Side-chain edits at an antibody interface with a phage protein

The starting design was an antibody Fv modelled against a phage protein from Pseudomonadota, with VH reaching a strand and both chains resting on helices. All structures and binding outcomes here came from computation, and none was measured.

Target: MQKLTLDYIKSLIVNADYQRFGDALTVCVLTLKNGFTVTGESACINKADFDADIGQKIAYDNAVEKIWQLEGYLAVQRKYEAAL

Starting design: VH: DVQLQESGPSLVKPSQTLSLTCSVTGDSISSDYWSWIRKFPGNRLEYMGYVANERIIFYNPSLKSRISITRDTSKNQYYLDLNSVTTEDTATYYCANDSPYYWGQGTLVTVSA VL: DIVLTQSPATLSVTPGNSVSLSCRASQSVRDNLHWYQQKSHESPRLLIKYADELDSGIPSRFRGRGRGTRFRLSINSVETEDFGMYFCQQNYRQLVTFGGGTKLEIK

Predicted starting complex, target first:
Amino acid sequence: MQKLTLDYIKSLIVNADYQRFGDALTVCVLTLKNGFTVTGESACINKADFDADIGQKIAYDNAVEKIWQLEGYLAVQRKYEAAL
Amino acid sequence: DVQLQESGPSLVKPSQTLSLTCSVTGDSISSDYWSWIRKFPGNRLEYMGYVANERIIFYNPSLKSRISITRDTSKNQYYLDLNSVTTEDTATYYCANDSPYYWGQGTLVTVSA
Amino acid sequence: DIVLTQSPATLSVTPGNSVSLSCRASQSVRDNLHWYQQKSHESPRLLIKYADELDSGIPSRFRGRGRGTRFRLSINSVETEDFGMYFCQQNYRQLVTFGGGTKLEIK
């Protein structure tokens, strides 16, 4: 059974952009090989915990989680279609 | 067959920049993610970050922007710069490709006056 | 950050016996858990990738299993060359983390 791996997901990513809004919100935009984009966000509730590097890490991870979900759906759909 | 070899000074003074080179053979560095990892005395491993290209770079936030990882595809090398070192940066430094990792031999860097 | 907790810290075994090492993640890493061996004065060597896939050239006496938060590395009929440190590592998140290690030593 093929496993969906982070190595494969990382191979799909061709660009990562970050934008900060104020001092509490970071947004990451990942661009994939096929031109599709996903976003991830990090909003810090406690301003004492705000850190630009941590914000970027969380926003990236949240964007990648969306790719996990999309690729997971696609893998199941392709398995379903192969069984028709 | 990918092979990685670390090189650079074994002794660095506090407040200076620690600079290391990873030389890669058997694959082009333009086609993968290239990492730095360090092992402290006491066997604790810390992931430092990676470079894949100029737009896809990650640094461990614990390093507080002291870190830079760059590459030179013409030499098939990538580099670690760690600024403003202290004795707490004494560790064995490894370069490694992609995750899961295949590791270089490691180089001990001691930070001491 | 995803914390990986390995147990036991030290495991003493007579060659020929079998052992099992544990790695527990503080949150799910799906299958993104890898096992390394590190002998004295050597760099880490990849044993198992993605929870249960043996890396090329690794003896079949090594077996990985698990998913989510609980993982095990088994060594059937331990050989003298197997003594050393064993680490788990996750790459589910961008910030990669490692377990604290299990030392496998001769009884």

Numbering runs sequentially along each chain. Binder residues are marked VH or VL, and unmarked residues are the target's. VH Asp98 formed a salt bridge with Lys10, VH Arg55 with Asp17, and VL Arg93 with Glu65. VH Phe58 and VL Leu95 lay against Lys57. This design was the initial running best, the basis for edits and comparisons.

The first mutant had tyrosine in place of VH Phe58, asparagine in place of VH Asp98, valine in place of VL Asp31 and tyrosine in place of VL Glu53. It ranked far lower and had no reliable pose. VH Asp98 had sat near the like-charged Asp7, but neutralizing it also removed the charge that paired with Lys10.

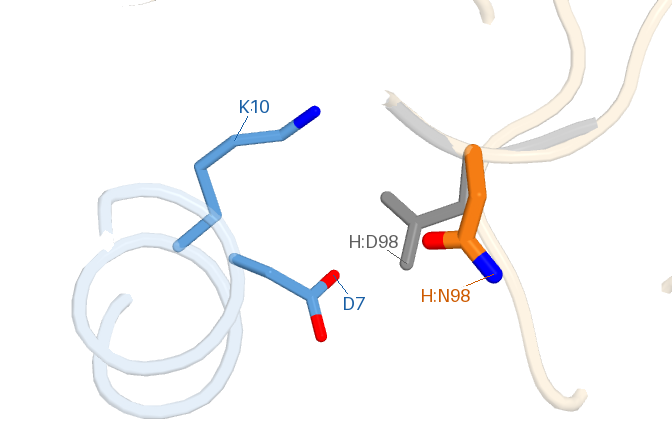
Asparagine (orange) in place of VH Asp98 (gray), laid onto the earlier pose, with target Asp7 and Lys10 (blue). Here and below, any dashes link polar atoms that lie close in one sampled model; the text goes by what most predictions agree on, which may be fewer bonds.

With tryptophan in place of VH Tyr33, asparagine in place of VH Ser99 and methionine in place of VL Asn32, predicted affinity increased greatly. In CDR-H1, the larger ring kept Lys10 and also reached Ile13. In CDR-H3, the asparagine hydrogen-bonded to Asp7, which serine had only grazed. In CDR-L1, methionine traded a hydrogen bond to the Leu6 backbone for packing against Leu6 and Trp68. Better coverage of nonpolar surface plausibly contributed. All three edits entered the running best.

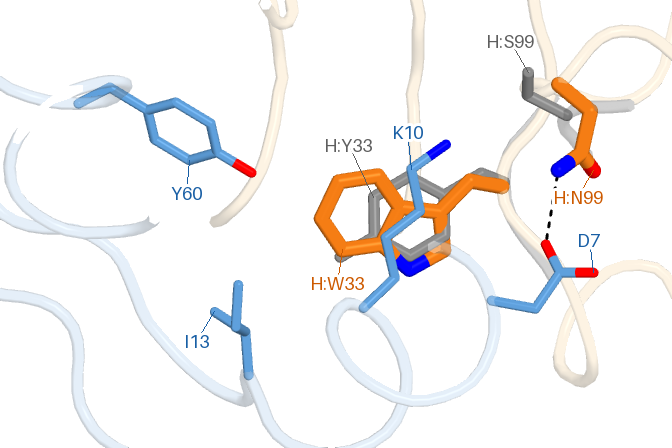
Tryptophan in place of VH Tyr33 and asparagine in place of VH Ser99, with target Asp7, Lys10, Ile13 and Tyr60.

Next came aspartate in place of VH Ser31, leucine in place of VH Ile56, glycine in place of VH Pro100 and aspartate in place of VL Tyr50. This mutant ranked higher, and all four edits were carried forward. VH positions 31 and 100 made no steady contact before or after. The leucine kept Ile13 but left Val14 and Asn15, while VL Asp50 gave up the tyrosine's hold on Lys3, Thr5 and Leu6. These losses do not explain the gain, but new hydrogen bonds from VH Asn53 and VH Arg55 to the backbone of Val14 and Ala16 suggested that CDR-H2 sat better on the strand.

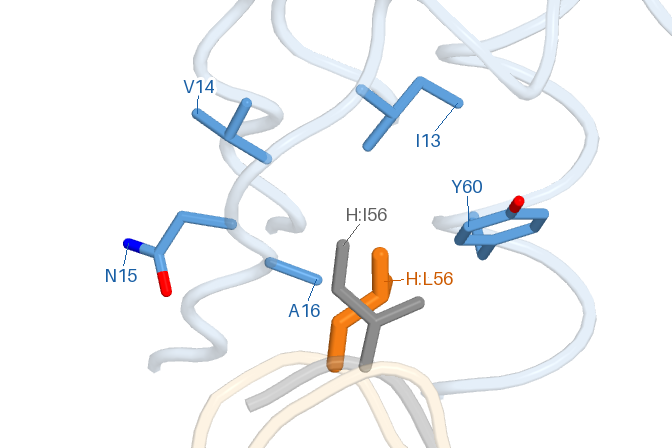
Leucine in place of VH Ile56, with target Ile13, Val14, Asn15, Ala16 and Tyr60.

Histidine in place of VH Arg55, glutamine in place of VH Asp98 and tyrosine in place of VL Gln94 were expected to hurt greatly. Placement became uncertain. Neither VH replacement carried the full charge that had paired with Asp17 or Lys10, and VL Gln94 had lain against Tyr60.

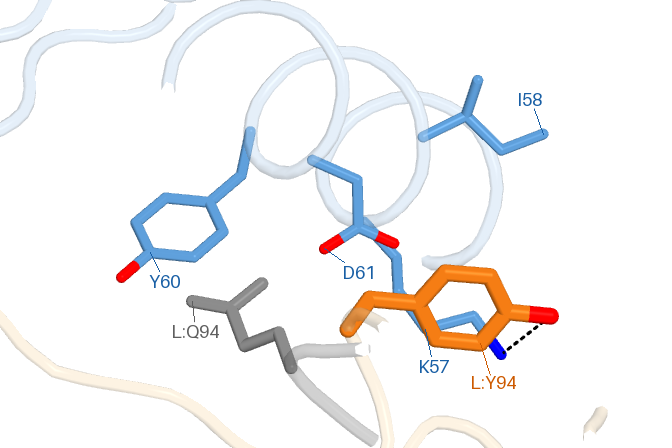
Tyrosine in place of VL Gln94, with target Lys57, Ile58, Tyr60 and Asp61.

A mutant with proline in place of VH Leu56, arginine in place of VL Asn91 and threonine in place of VL Leu95 was predicted to bind far more weakly, with no dependable pose. The original residues had touched Ile13, Leu6 and Lys57, respectively. Proline may have distorted CDR-H2, and arginine brought charge to a nonpolar contact.

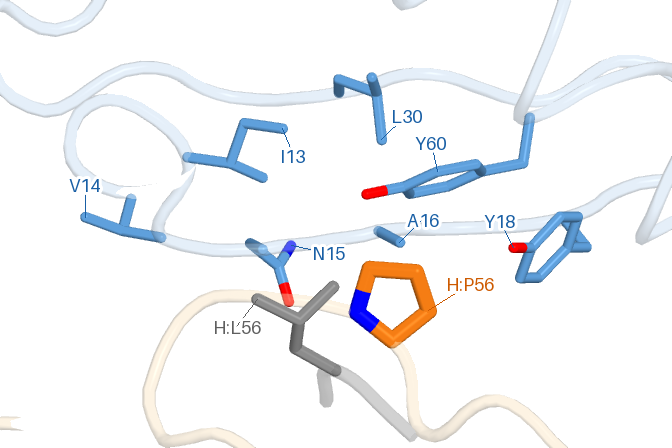
Proline in place of VH Leu56, laid onto the earlier pose, with target Ile13, Val14, Asn15, Ala16, Tyr18, Leu30 and Tyr60.

Serine in place of VH Tyr50, isoleucine in place of VH Phe58, glutamate in place of VH Asp98 and tyrosine in place of VL Arg93 together ranked far lower. The pose was unresolved. The edits removed the ring on Lys57 and a charge facing Glu65, so the longer acid at VH position 98 could not be judged alone.

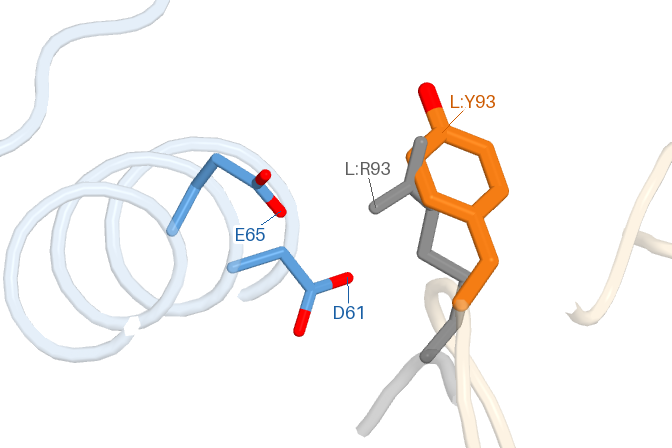
Tyrosine in place of VL Arg93, with target Asp61 and Glu65.

With lysine in place of VH Arg55, proline in place of VH Asp98 and lysine in place of VL Arg30, predicted affinity decreased sharply. No trustworthy pose emerged. These positions had formed salt bridges with Asp17, Lys10 and Glu65. Lysine keeps arginine's charge with fewer hydrogen-bonding options, while proline offers no charge at all.

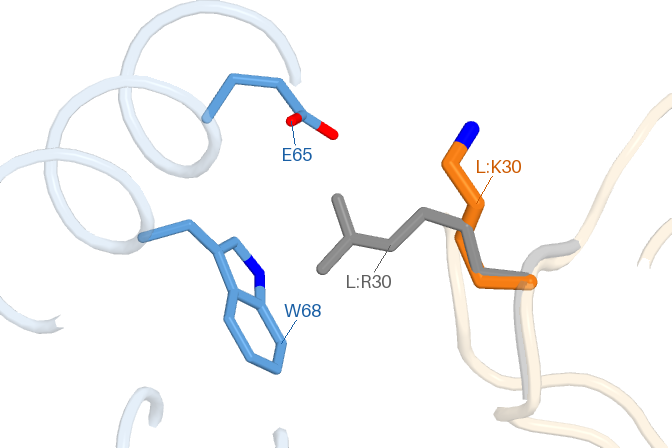
Lysine in place of VL Arg30, laid onto the earlier pose, with target Glu65 and Trp68.

Another mutant combined serine in place of VH Tyr50, tyrosine in place of VL Arg30, leucine in place of VL Asn91 and asparagine in place of VL Tyr92. It ranked far lower and could not be placed reliably. VL Arg30 and VL Tyr92 had both bonded to Glu65, so the loss may have reflected weaker support for that acid.

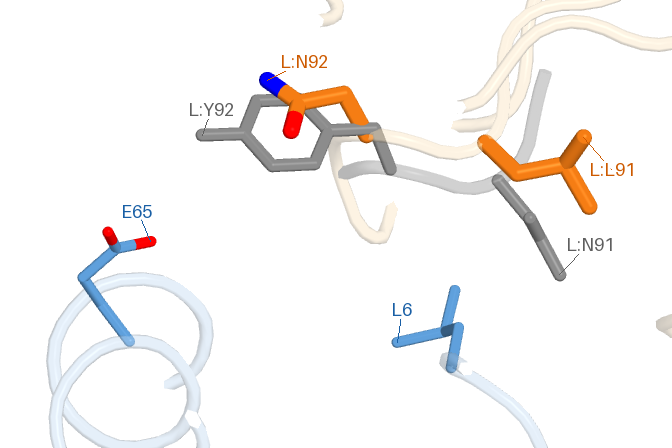
Leucine in place of VL Asn91 and asparagine in place of VL Tyr92, with target Leu6 and Glu65.

Aspartate in place of VH Trp33, asparagine in place of VH Arg55 and asparagine in place of VH Tyr101 were expected to hurt badly. The binding position was left in doubt. Three large side chains that had reached Lys10 and Ile13, Asn15 and Asp17, and Asp7 became short ones, probably unable to span the same gaps.

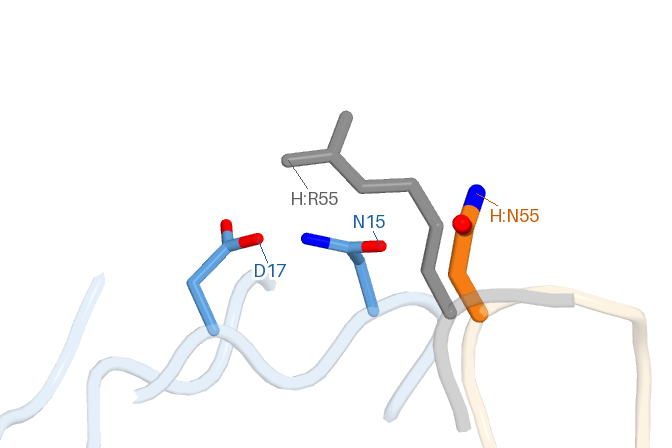
Asparagine in place of VH Arg55, with target Asn15 and Asp17.

Given leucine in place of VH Arg55, threonine in place of VH Asp98, tyrosine in place of VL Asp50 and phenylalanine in place of VL Tyr92, the Fv was predicted to bind much more weakly. It had no convincing pose. The charged partners of Asp17 and Lys10 were gone, as was a hydroxyl able to bond to Glu65.

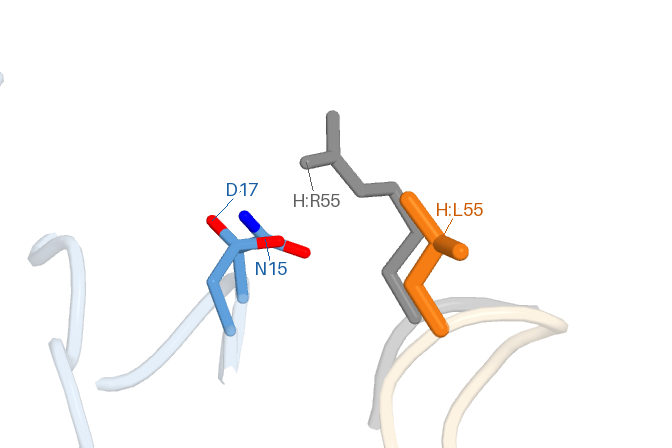
Leucine in place of VH Arg55, laid onto the earlier pose, with target Asn15 and Asp17.

Isoleucine in place of VH Phe58, arginine in place of VL Lys49 and phenylalanine in place of VL Tyr92 produced a mutant that ranked far lower. The arginine preserved a framework salt bridge to Asp7. However, the isoleucine left Lys57 and only brushed Tyr18, the phenylalanine made no steady contact, and VL Arg93 lost its bridge to Glu65. Even chemically modest changes appeared to loosen the hold on this helix.

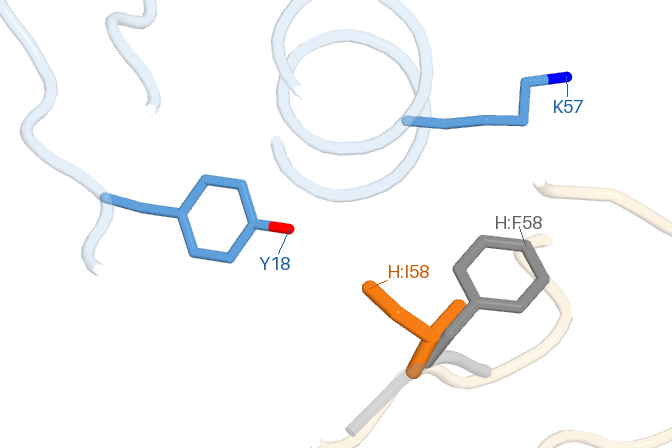
Isoleucine in place of VH Phe58, with target Tyr18 and Lys57.

With tyrosine in place of VH Asp98, aspartate in place of VH Asn99, leucine in place of VL Tyr92 and histidine in place of VL Gln94, predicted affinity decreased steeply. Its placement was unreliable. VH Asn99 had by now been touching Asp7 and hydrogen-bonding to Lys10, so an acid there risked repelling Asp7. Partners of Lys10, Tyr60 and Glu65 changed too.

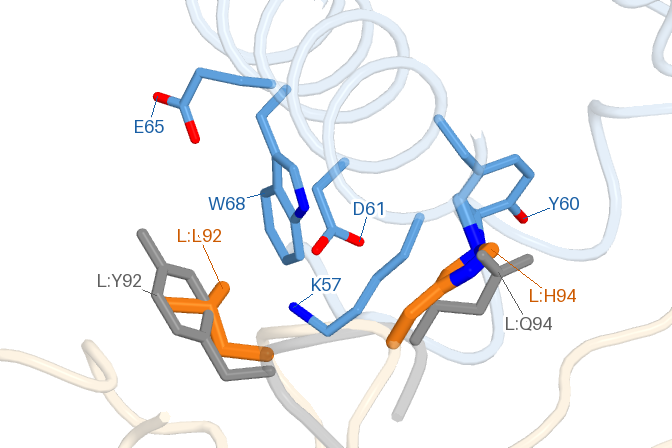
Histidine in place of VL Gln94 and leucine in place of VL Tyr92, with target Lys57, Tyr60, Asp61, Glu65 and Trp68.

The next mutant had tyrosine in place of VH Trp33, asparagine in place of VH Arg55, serine in place of VH Asn99 and tyrosine in place of VL Asp50. It ranked far lower. VH Tyr33 held Lys10 but lost Ile13. VH Asn55 kept the backbone bond to Ala16 but lost Asn15 and Asp17. VH Ser99 bonded to Asp7 and VL Tyr50 to the backbone of Leu6 and Asp7, yet VH Tyr101 and VL Lys49 lost their bonds to Asp7. The new bonds apparently did not compensate.

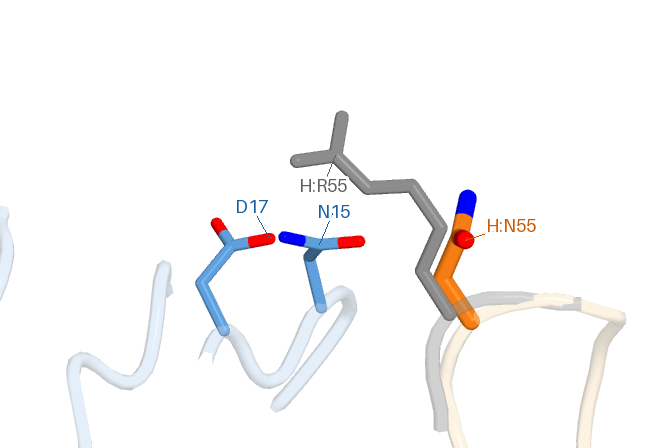
Asparagine in place of VH Arg55, with target Asn15 and Asp17.

Glutamine in place of VH Phe58, glutamine in place of VL Asp50 and tyrosine in place of VL Gln94 were expected to hurt severely. VL Gln50 gained contacts with Lys3 and Thr5, but VH Gln58 left Lys57. VL Tyr94 kept the backbone bond to Asp61 while shifting from Tyr60 to Ile58. Packing on Lys57 and Tyr60 may have mattered more than the additions.

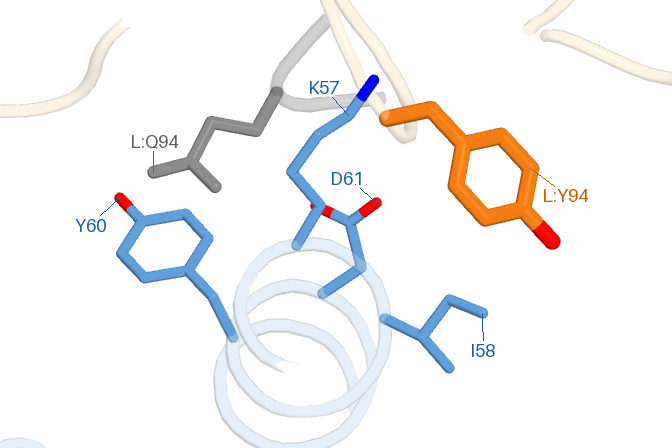
Tyrosine in place of VL Gln94, with target Lys57, Ile58, Tyr60 and Asp61.

A mutant with methionine in place of VH Arg55, glutamate in place of VH Asp98 and histidine in place of VL Asn91 was predicted to bind far more weakly. No pose was well supported. Methionine could not replace the bridge to Asp17, and the other edits added length opposite Lys10 and bulk beside Leu6.

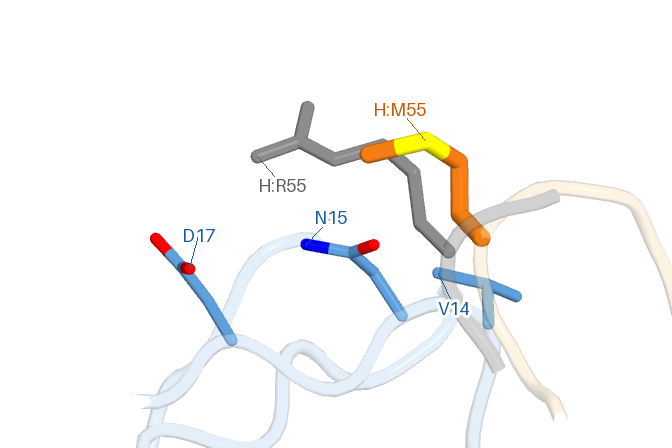
Methionine in place of VH Arg55, with target Val14, Asn15 and Asp17.

Threonine in place of VH Leu56, phenylalanine in place of VL Met32, arginine in place of VL Lys49 and tyrosine in place of VL Leu95 ranked far lower, with an uncertain pose. Threonine offered Ile13 less nonpolar surface, and rigid rings may have fitted poorly where flexible chains had met Leu6, Trp68 and Lys57.

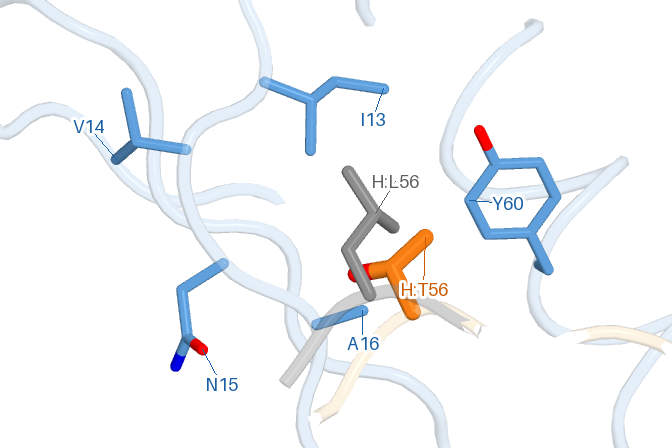
Threonine in place of VH Leu56, with target Ile13, Val14, Asn15, Ala16 and Tyr60.

The overall best was the third mutant, which carried the second mutant's edits as well as its own. It ranked far higher than the start, and its interface was predicted with confidence.

Final design: VH: DVQLQESGPSLVKPSQTLSLTCSVTGDSISDDWWSWIRKFPGNRLEYMGYVANERLIFYNPSLKSRISITRDTSKNQYYLDLNSVTTEDTATYYCANDNGYYWGQGTLVTVSA VL: DIVLTQSPATLSVTPGNSVSLSCRASQSVRDMLHWYQQKSHESPRLLIKDADELDSGIPSRFRGRGRGTRFRLSINSVETEDFGMYFCQQNYRQLVTFGGGTKLEIK

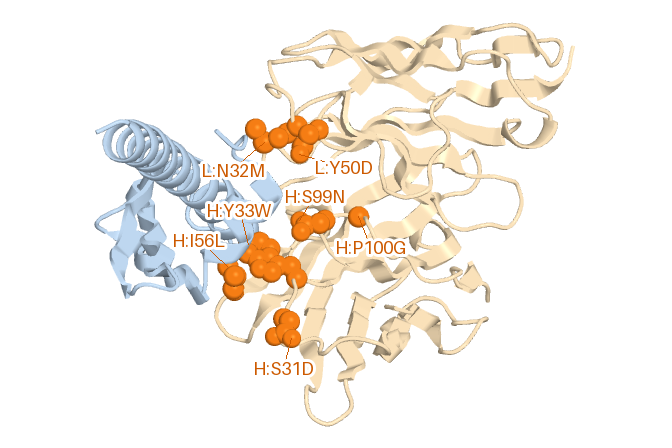
The whole final complex, with the target pale blue, the binder pale orange and side chains that differ from the start as orange spheres.

Because edits always came in groups, each position's role remained an inference. The predictions favored nonpolar side chains on the target's hydrophobic spots: VH Trp33 and VH Leu56 on Ile13, and VL Met32 on Leu6 and Trp68. They favored VH Phe58 and VL Leu95 along Lys57, and VL Gln94 against Tyr60. The polar preferences were VH Asp98 opposite Lys10, with neutral VH Asn99 beside it; VH Arg55 opposite Asn15 and Asp17; VH Tyr101 and VL Lys49 at Asp7; and VL Arg30, VL Tyr92 and VL Arg93 around Glu65.

The changes to avoid, on these predictions, were those that removed a paired charge or reshaped this packing. Every mutant that altered VH Arg55, VH Phe58, VH Asp98 or VL Tyr92 ranked far lower, even when the replacement was chemically similar.